The starting design is a 114-residue nanobody directed at a GNAT family acetyltransferase from Catonella.

Target sequence: MDFKENSEKIWLENEEGKVVAYVEFPEINGVANVMHTVVDKSLRGQGIAGKLLTALVEKMEKEGRKLELTCSYAIDWFEKNKGHENVLADTKK

Starting nanobody: QVQLVESGGGLVQAGGSLRLSCAASGSISSFTYVGWYRQAPGKQRELVAAIANNGNTLYADSVKGRFTLSRDNAKNTVYLQMNSLKPEDTAVYYCNVSSIQSYWGQGTQVTVSS

Predicted complex (target, then binder):
């Protein structure tokens, strides 16, 4: 998957250049907040949302940034995919 | 093909209140993200308030306790209630709604005088 990215979004384009999947994590109060993870209906069942979140973890590690999780998919994904606590802001406490 | 029209901006004295509205030309029930941003002269645009797909709201610390974001899906409208306004809240305010596609309004000016 050749994801594109900027400081607040990681996304996938189809061959026509249209966005078909993305994760968006705008910075609020100095912390990137995962607000939503979106995958086009035609692409569901291919694990793309999980691949987006894996890429996001790598980006945060590379950039030394922290995440808060608001998107329900992201919350569930991080609970199921342990070992990424180094990129999570500990704002629950 | 969704068009967004912000309204409710204007000139207000410090300590006053305004209610911004963002009316969509089509249904917003399928949008998983709703946010309000602002941009003051000479500054970068900043996120002020947002609703995530699970309905949770987030606020910038600079406005927390003073601003309240809400949405009315039946009216396809998003609101920002702004109380206890300060001169530093002066900016153009933009609403944003998105799913696969992202849509922005043209902005509404809020000016808070001391």
């Amino acid at each position: 998957m050749d994801f594109k990215e900027n400081s607040e979004k990681i996304w996938l384009e189809n061959e026509e250049g249209k966005v078909v999947a993305y994760v968006e994590f705008p910075e609020i109060n100095g912390v990137a907040n995962v607000m939503h993870t979106v995958v086009d209906k035609s692409l569901r069942g291919q694990g793309i949302a999980g691949k987006l979140l894996t890429a996001l973890v790598e980006k945060m590690e590379k950039e030394g940034r922290k995440l808060e999780l608001t998107c329900s998919y992201a919350i569930d994904w991080f609970e199921k995919n342990k070992g990424h606590e180094n990129v999570l802001a500990d704002t629950k406490k | 093909q969704v068009q967004l029209v912000e309204s409710g901006g204007g000139l207000v004295q410090a300590g006053g209140s305004l209610r911004l509205s963002c009316a969509a030309s089509g249904s917003i029930s399928s949008f998983t993200y709703v946010g309000w941003y602002r941009q003051a002269p000479g500054k970068q645009r900043e996120l002020v308030a947002a609703i995530a797909n699970n309905g949770n709201t987030l606020y910038a610390d600079s406005v927390k306790g003073r601003f309240t974001l809400s949405r009315d899906n039946a009216k396809n409208t998003v609101y920002l209630q702004m109380n206890s306004l300060k001169p530093e809240d002066t900016a153009v305010y933009y609403c944003n709604v998105s799913s696969i596609q992202s849509y922005w309004g043209q902005g509404t000016q809020v000016t808070v005088s001391s």

Residues are numbered sequentially along each chain, not by an antibody scheme. Every structure and outcome here is a computed prediction, not a laboratory measurement.

The nanobody lies across several target strands and their neighbouring loops. In CDR1, T32 hydrogen-bonds to target H36, and Y33 rests against target M35 and H36. In CDR2, A52 and N54 meet target T70, while L58 covers target I28, N33 and M35. Framework L47 leans on target P26 and I28, and binder Y59 and D61 hydrogen-bond to target N29. In CDR3, the S99 backbone bonds to target Y22, and I100 sits against target V20, V38 and D40.

Each mutant is built from and compared with the best design so far, called the reference.

## Mutant 1: T32->Y/A52->V/L58->I

Binding is evaluated for T32->Y/A52->V/L58->I, which is predicted to hurt it. The original residues touch target H36, T70 and the I28, N33 and M35 patch, respectively. Added bulk or branching may fit poorly there, but the mutant cannot be placed reliably, and no one substitution can be blamed.

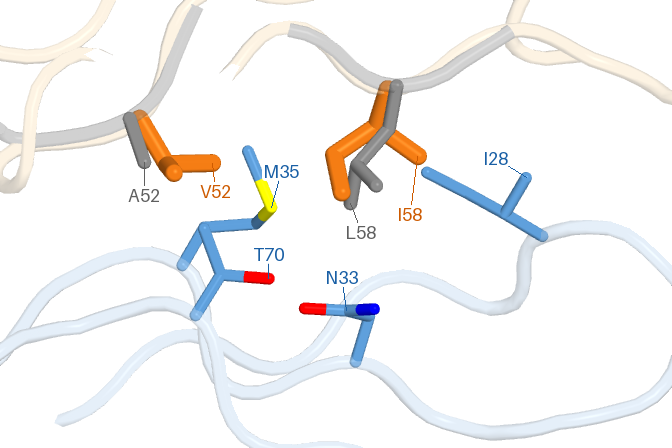
L58->I and A52->V are overlaid on the earlier pose, with old side chains gray, new ones orange, and target I28, N33, M35 and T70 blue. Throughout, dashed lines are the polar contacts of just the one model drawn; a bond that most other predictions lack is treated as absent in the text.

## Mutant 2: S99->V

Note on S99->V: predicted binding stays put. This CDR3 position gives up its backbone bond to target Y22, and valine only grazes target K9, Y22 and E24. Binder I100 trades target V20 for V19 and Y22, while binder T32 and N54 lose hydrogen bonds. Gains and losses may cancel, and the reference stands.

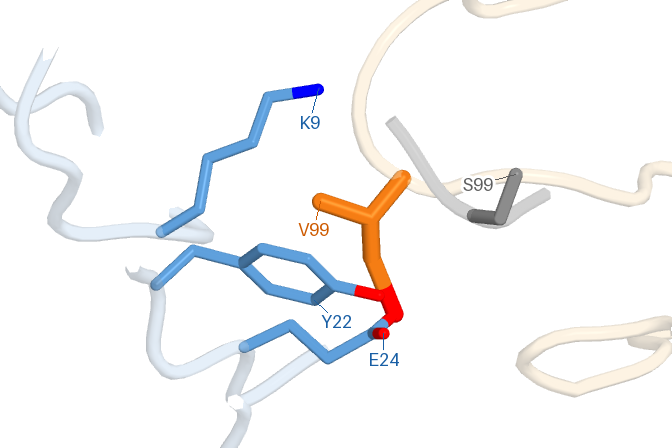
S99->V is shown near target K9, Y22 and E24, with the old binder overlaid on the new pose.

## Mutant 3: S98->R

If you make S98->R, predicted binding goes down. The CDR3 serine lightly brushes target Y22, E24 and H36. Arginine could in principle pair with that glutamate, but may be too long for the space. The mutant's placement is too uncertain to tell.

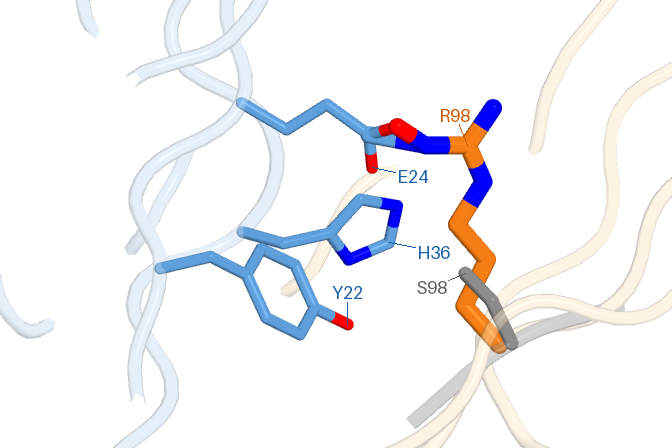
S98->R is shown with target Y22, E24 and H36.

## Mutant 4: V34->A/S102->D

V34->A/S102->D: no real change in predicted binding. CDR1 position 34 makes no lasting contact either way. In CDR3, D102 gains a salt bridge to target K9 but also approaches the negative target E24, which may offset the benefit. Binder S98 gains a hydrogen bond to target Y22, and binder L58 leaves target M35. Neither substitution is kept.

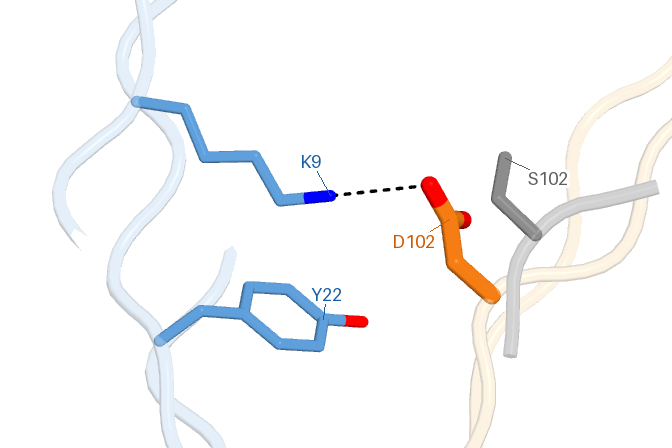
S102->D is shown with target K9 and Y22.

## Mutant 5: Y33->S/S98->H

Evaluated together, Y33->S/S98->H neither helps nor hurts predicted binding. Shrinking Y33 exchanges packing against target M35 and H36 for a hydrogen bond to that histidine. H98 rests on the same histidine and bonds to it and to target E24, while binder L58 loses target I28. The polar contacts may merely replace the lost packing, and the reference is unchanged.

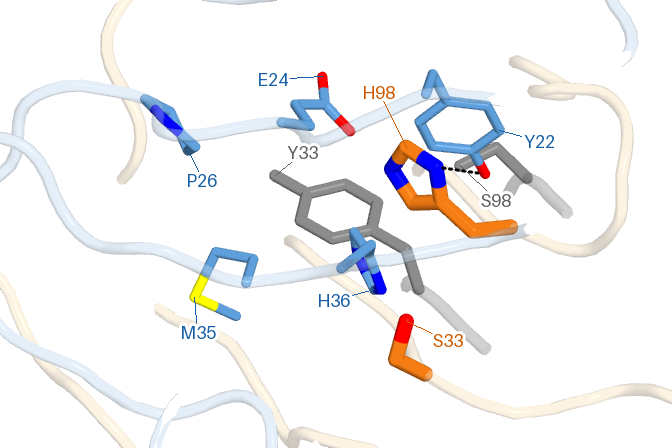
S98->H and Y33->S are shown with target Y22, E24, P26, M35 and H36.

## Mutant 6: T32->H/V34->A

With T32->H/V34->A, predicted binding holds about level. H32 only skims target H36, where threonine makes a hydrogen bond, and A34 stays out of contact. Binder A52 and I100 also lose target T70 and V38, respectively. These contacts seem dispensable here, but the mutant is not carried forward.

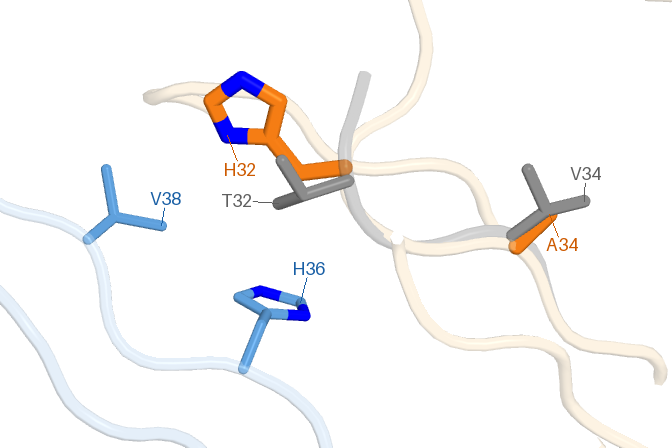
T32->H and V34->A are shown with target H36 and V38.

## Mutant 7: Q101->W

If you make Q101->W, binding is expected to fall. The CDR3 glutamine has only a glancing contact with target V19. A large indole might disturb the loop, but without a dependable pose the cause stays open.

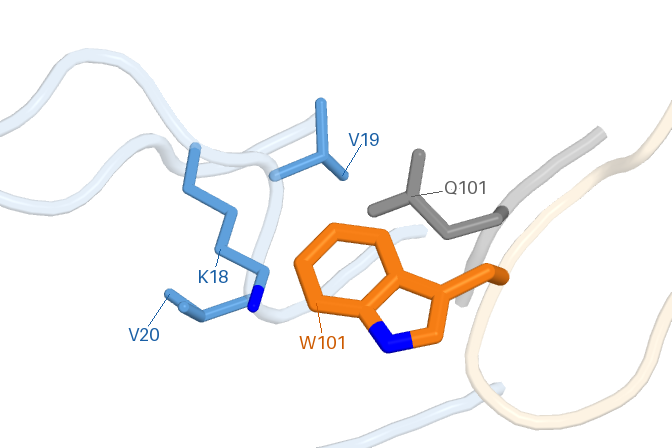
Q101->W is shown with target K18, V19 and V20.

## Mutant 8: A50->Q/S99->P

A50->Q/S99->P: a far worse predicted binder. In the reference, CDR2 A50 just reaches target M35, and the S99 backbone bonds to target Y22. Glutamine needs more room, while proline constrains the backbone and removes its amide hydrogen. Either could matter, but the mutant has no trustworthy pose to inspect.

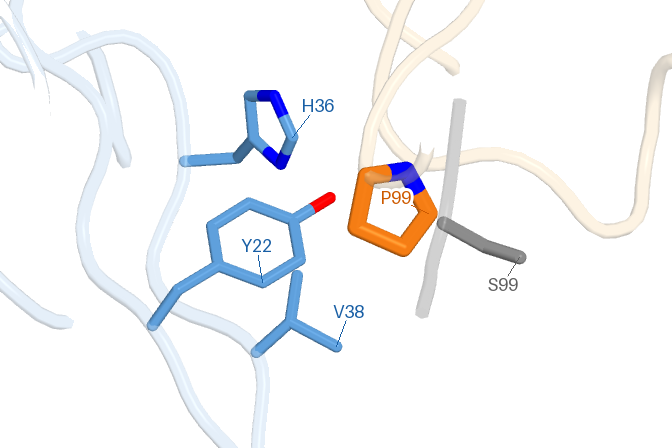
S99->P is overlaid on the earlier pose beside target Y22, H36 and V38.

## Mutant 9: Y33->R/I100->M/S102->D

Binding is evaluated for Y33->R/I100->M/S102->D, which is predicted to help it. R33 still lies against target M35 and adds a salt bridge to target E24. Flexible M100 spreads over target V19, V20, Y22 and V38, and D102 pairs with target K9. Binder T32 moves its hydrogen bond from target H36 to Y22, and binder A52 leaves target T70.

D102 brings no net gain in mutant 4, so arginine may help by balancing the nearby target glutamate, though no substitution is isolated here. All three enter the new reference.

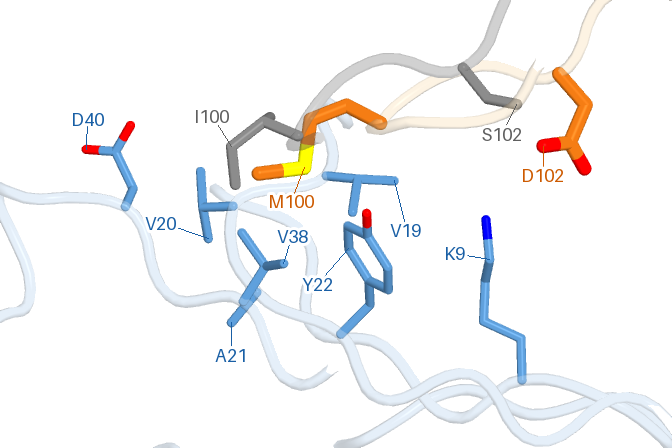
I100->M and S102->D are shown with target K9, V19, V20, Y22, V38 and D40.

## Mutant 10: A52->E

Note on A52->E: predicted binding drops sharply. The CDR2 alanine hardly meets target H36, whereas glutamate hydrogen-bonds to it and lies against target M35. These added contacts do not explain the loss. One possibility is the cost of partly burying a charge without a salt-bridge partner.

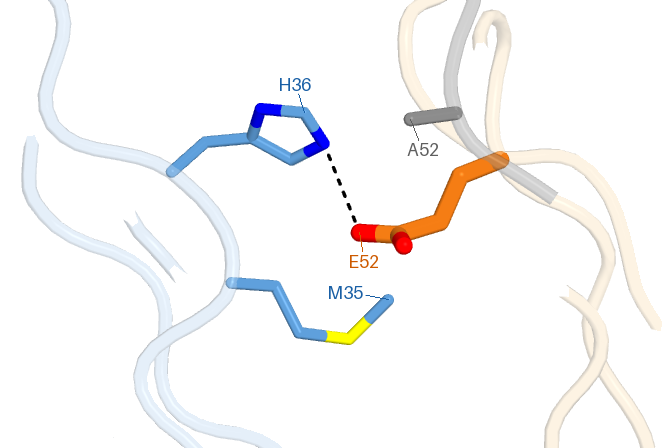
A52->E is shown with target M35 and H36.

## Mutant 11: F31->W/S98->T

If you make F31->W/S98->T, predicted binding goes up. Where serine only brushes target K9 and E24, threonine, with its extra methyl group, settles against that glutamate. Neither aromatic residue at CDR1 position 31 holds a steady target contact, so any effect there is probably indirect. Their shares cannot be separated, and both join the reference.

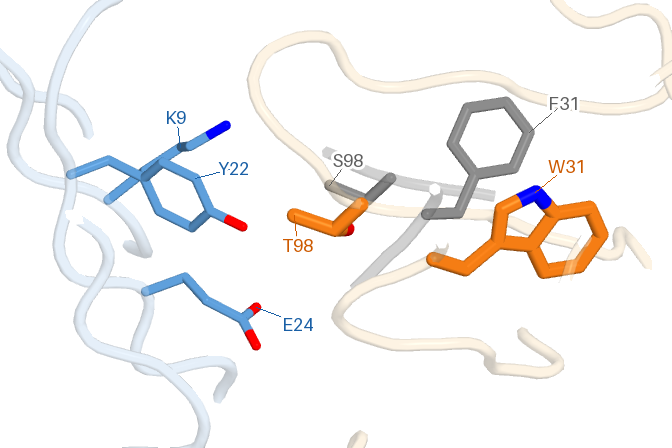
S98->T and F31->W are shown with target K9, Y22 and E24.

## Mutant 12: N54->D/D102->S

N54->D/D102->S: a much poorer predicted binder. Serine at 102 gives up the salt bridge to target K9. In CDR2, D54 remains marginal, like the asparagine, but brings a charge near the neutral target T70 and S72. Binder N53 also loses a hydrogen bond to target H36. The missing salt bridge is a plausible cause, though D54 may contribute.

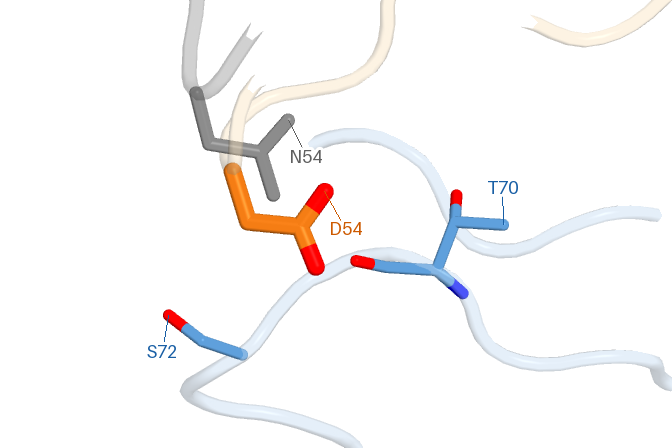
N54->D is shown with target T70 and S72.

## Mutant 13: R33->Y/I51->V

On evaluation, R33->Y/I51->V greatly hurts predicted binding. Tyrosine covers target P26, M35 and H36 but forfeits the salt bridge to target E24, and binder D102 again sits near that like charge. Binder A50 and N53 lose contacts, and the S99 backbone switches from target K9 to Y22. CDR2 position 51 only grazes target M35 either way, making the lost arginine the likelier cause.

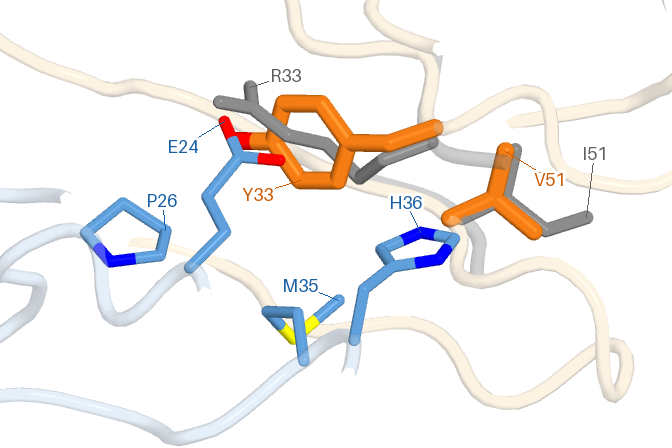
R33->Y and I51->V are shown with target E24, P26, M35 and H36.

## Mutant 14: N56->K

With N56->K, predicted binding rises. The CDR2 asparagine scarcely reaches target T70, while lysine packs against it. No salt bridge appears, so the benefit may come from lysine's long aliphatic stem. This substitution is tested alone, and it joins the reference.

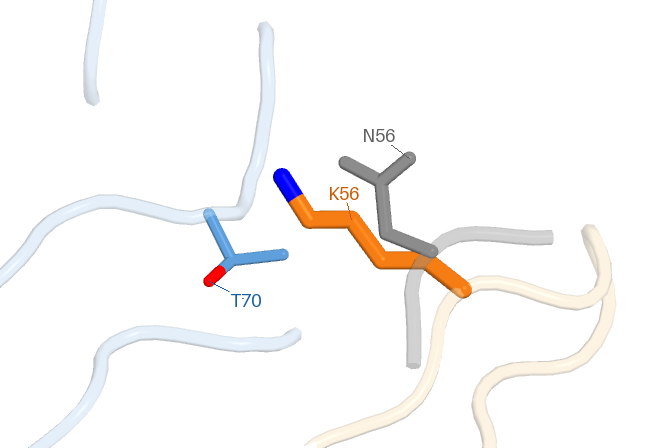
N56->K is shown with target T70.

## Mutant 15: Y59->K/M100->L

If you make Y59->K/M100->L, predicted binding falls steeply. CDR2 position 59 keeps its backbone bond to target N29, and leucine retains target V19, V20, Y22 and V38 but loses D40. Binder Y37 loses its hydrogen bond to target E8, while binder T98 and S99 engage target Y22, the latter leaving target K9. Branched leucine may reseat CDR3, or the lost tyrosine may support the binder's shape.

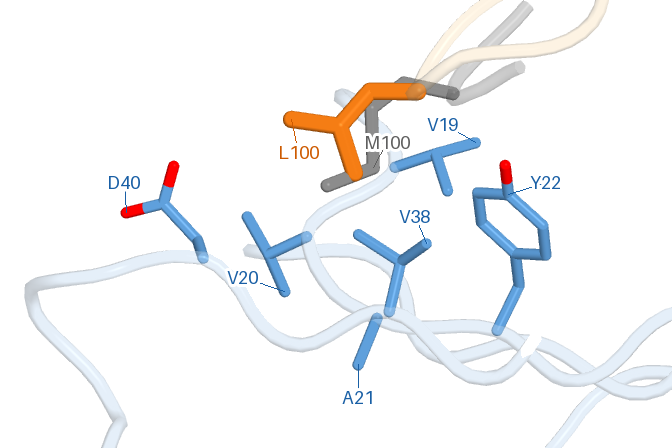
M100->L is shown with target V19, V20, Y22, V38 and D40.

## Mutant 16: R33->Y/M100->L/D102->T

R33->Y/M100->L/D102->T: a far weaker predicted binder. Y33 touches target E24 and M35 without a salt bridge, and T102 offers target K9 only a hydrogen bond. L100 keeps just target D40, leaving the hydrophobic patch. Binder A50 and S99 also lose target M35 and K9, respectively. Lost charge pairing and poorer packing probably both contribute.

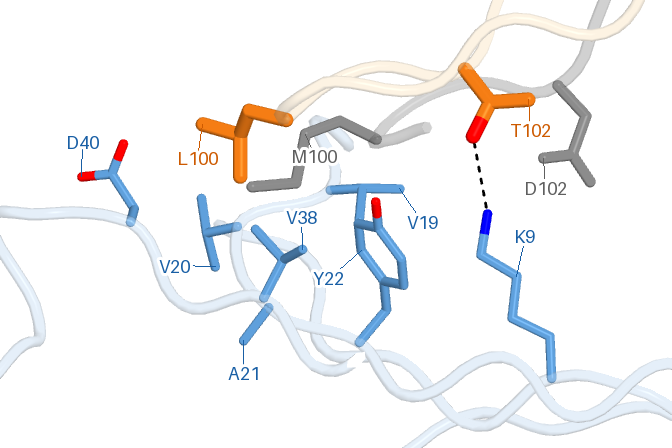
M100->L and D102->T are shown with target K9, V19, V20, Y22, V38 and D40.

## The final design

The best design is mutant 14, which carries F31->W/Y33->R/N56->K/S98->T/I100->M/S102->D. It is predicted to bind far better than the start, and its interface is modelled with confidence.

Final sequence: QVQLVESGGGLVQAGGSLRLSCAASGSISSWTRVGWYRQAPGKQRELVAAIANNGKTLYADSVKGRFTLSRDNAKNTVYLQMNSLKPEDTAVYYCNVTSMQDYWGQGTQVTVSS

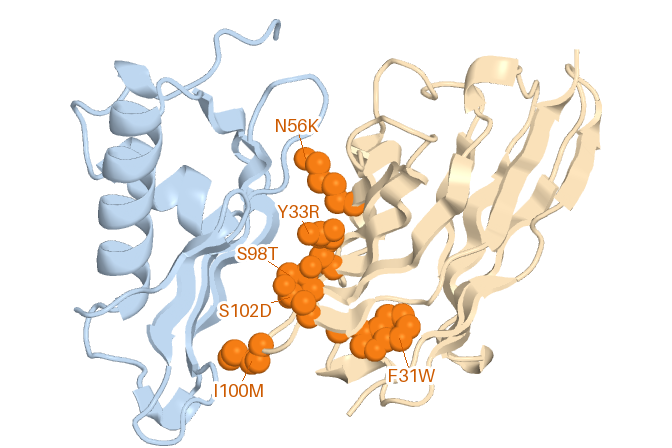
The final complex is shown with the target pale blue, the binder pale orange, and side chains that differ from the start as orange spheres.

The predictions favor complementary charges used together: binder R33 against target E24, and binder D102 against target K9. They also favor a flexible hydrophobic side chain, methionine, at binder position 100, over target V19, V20, Y22 and V38. Compact T98 against target E24 accompanies a further gain, alongside W31. All these preferences come from combined substitutions, and only the benefit of the long K56 side chain against target T70 is isolated.

The rest of the modelled interface rests on retained residues. Binder T32 meets target H36, the nonpolar binder L47, A50 and L58 cover target P26, I28, N33 and M35, and binder Y37, Y59, D61 and S99 hydrogen-bond to target E8, N29 and K9.

The predictions disfavor glutamate at binder position 52, arginine at 98 and tryptophan at 101. With less certainty about the residue responsible, they also disfavor combinations that put proline at 99 or leucine at 100, or that remove either salt bridge.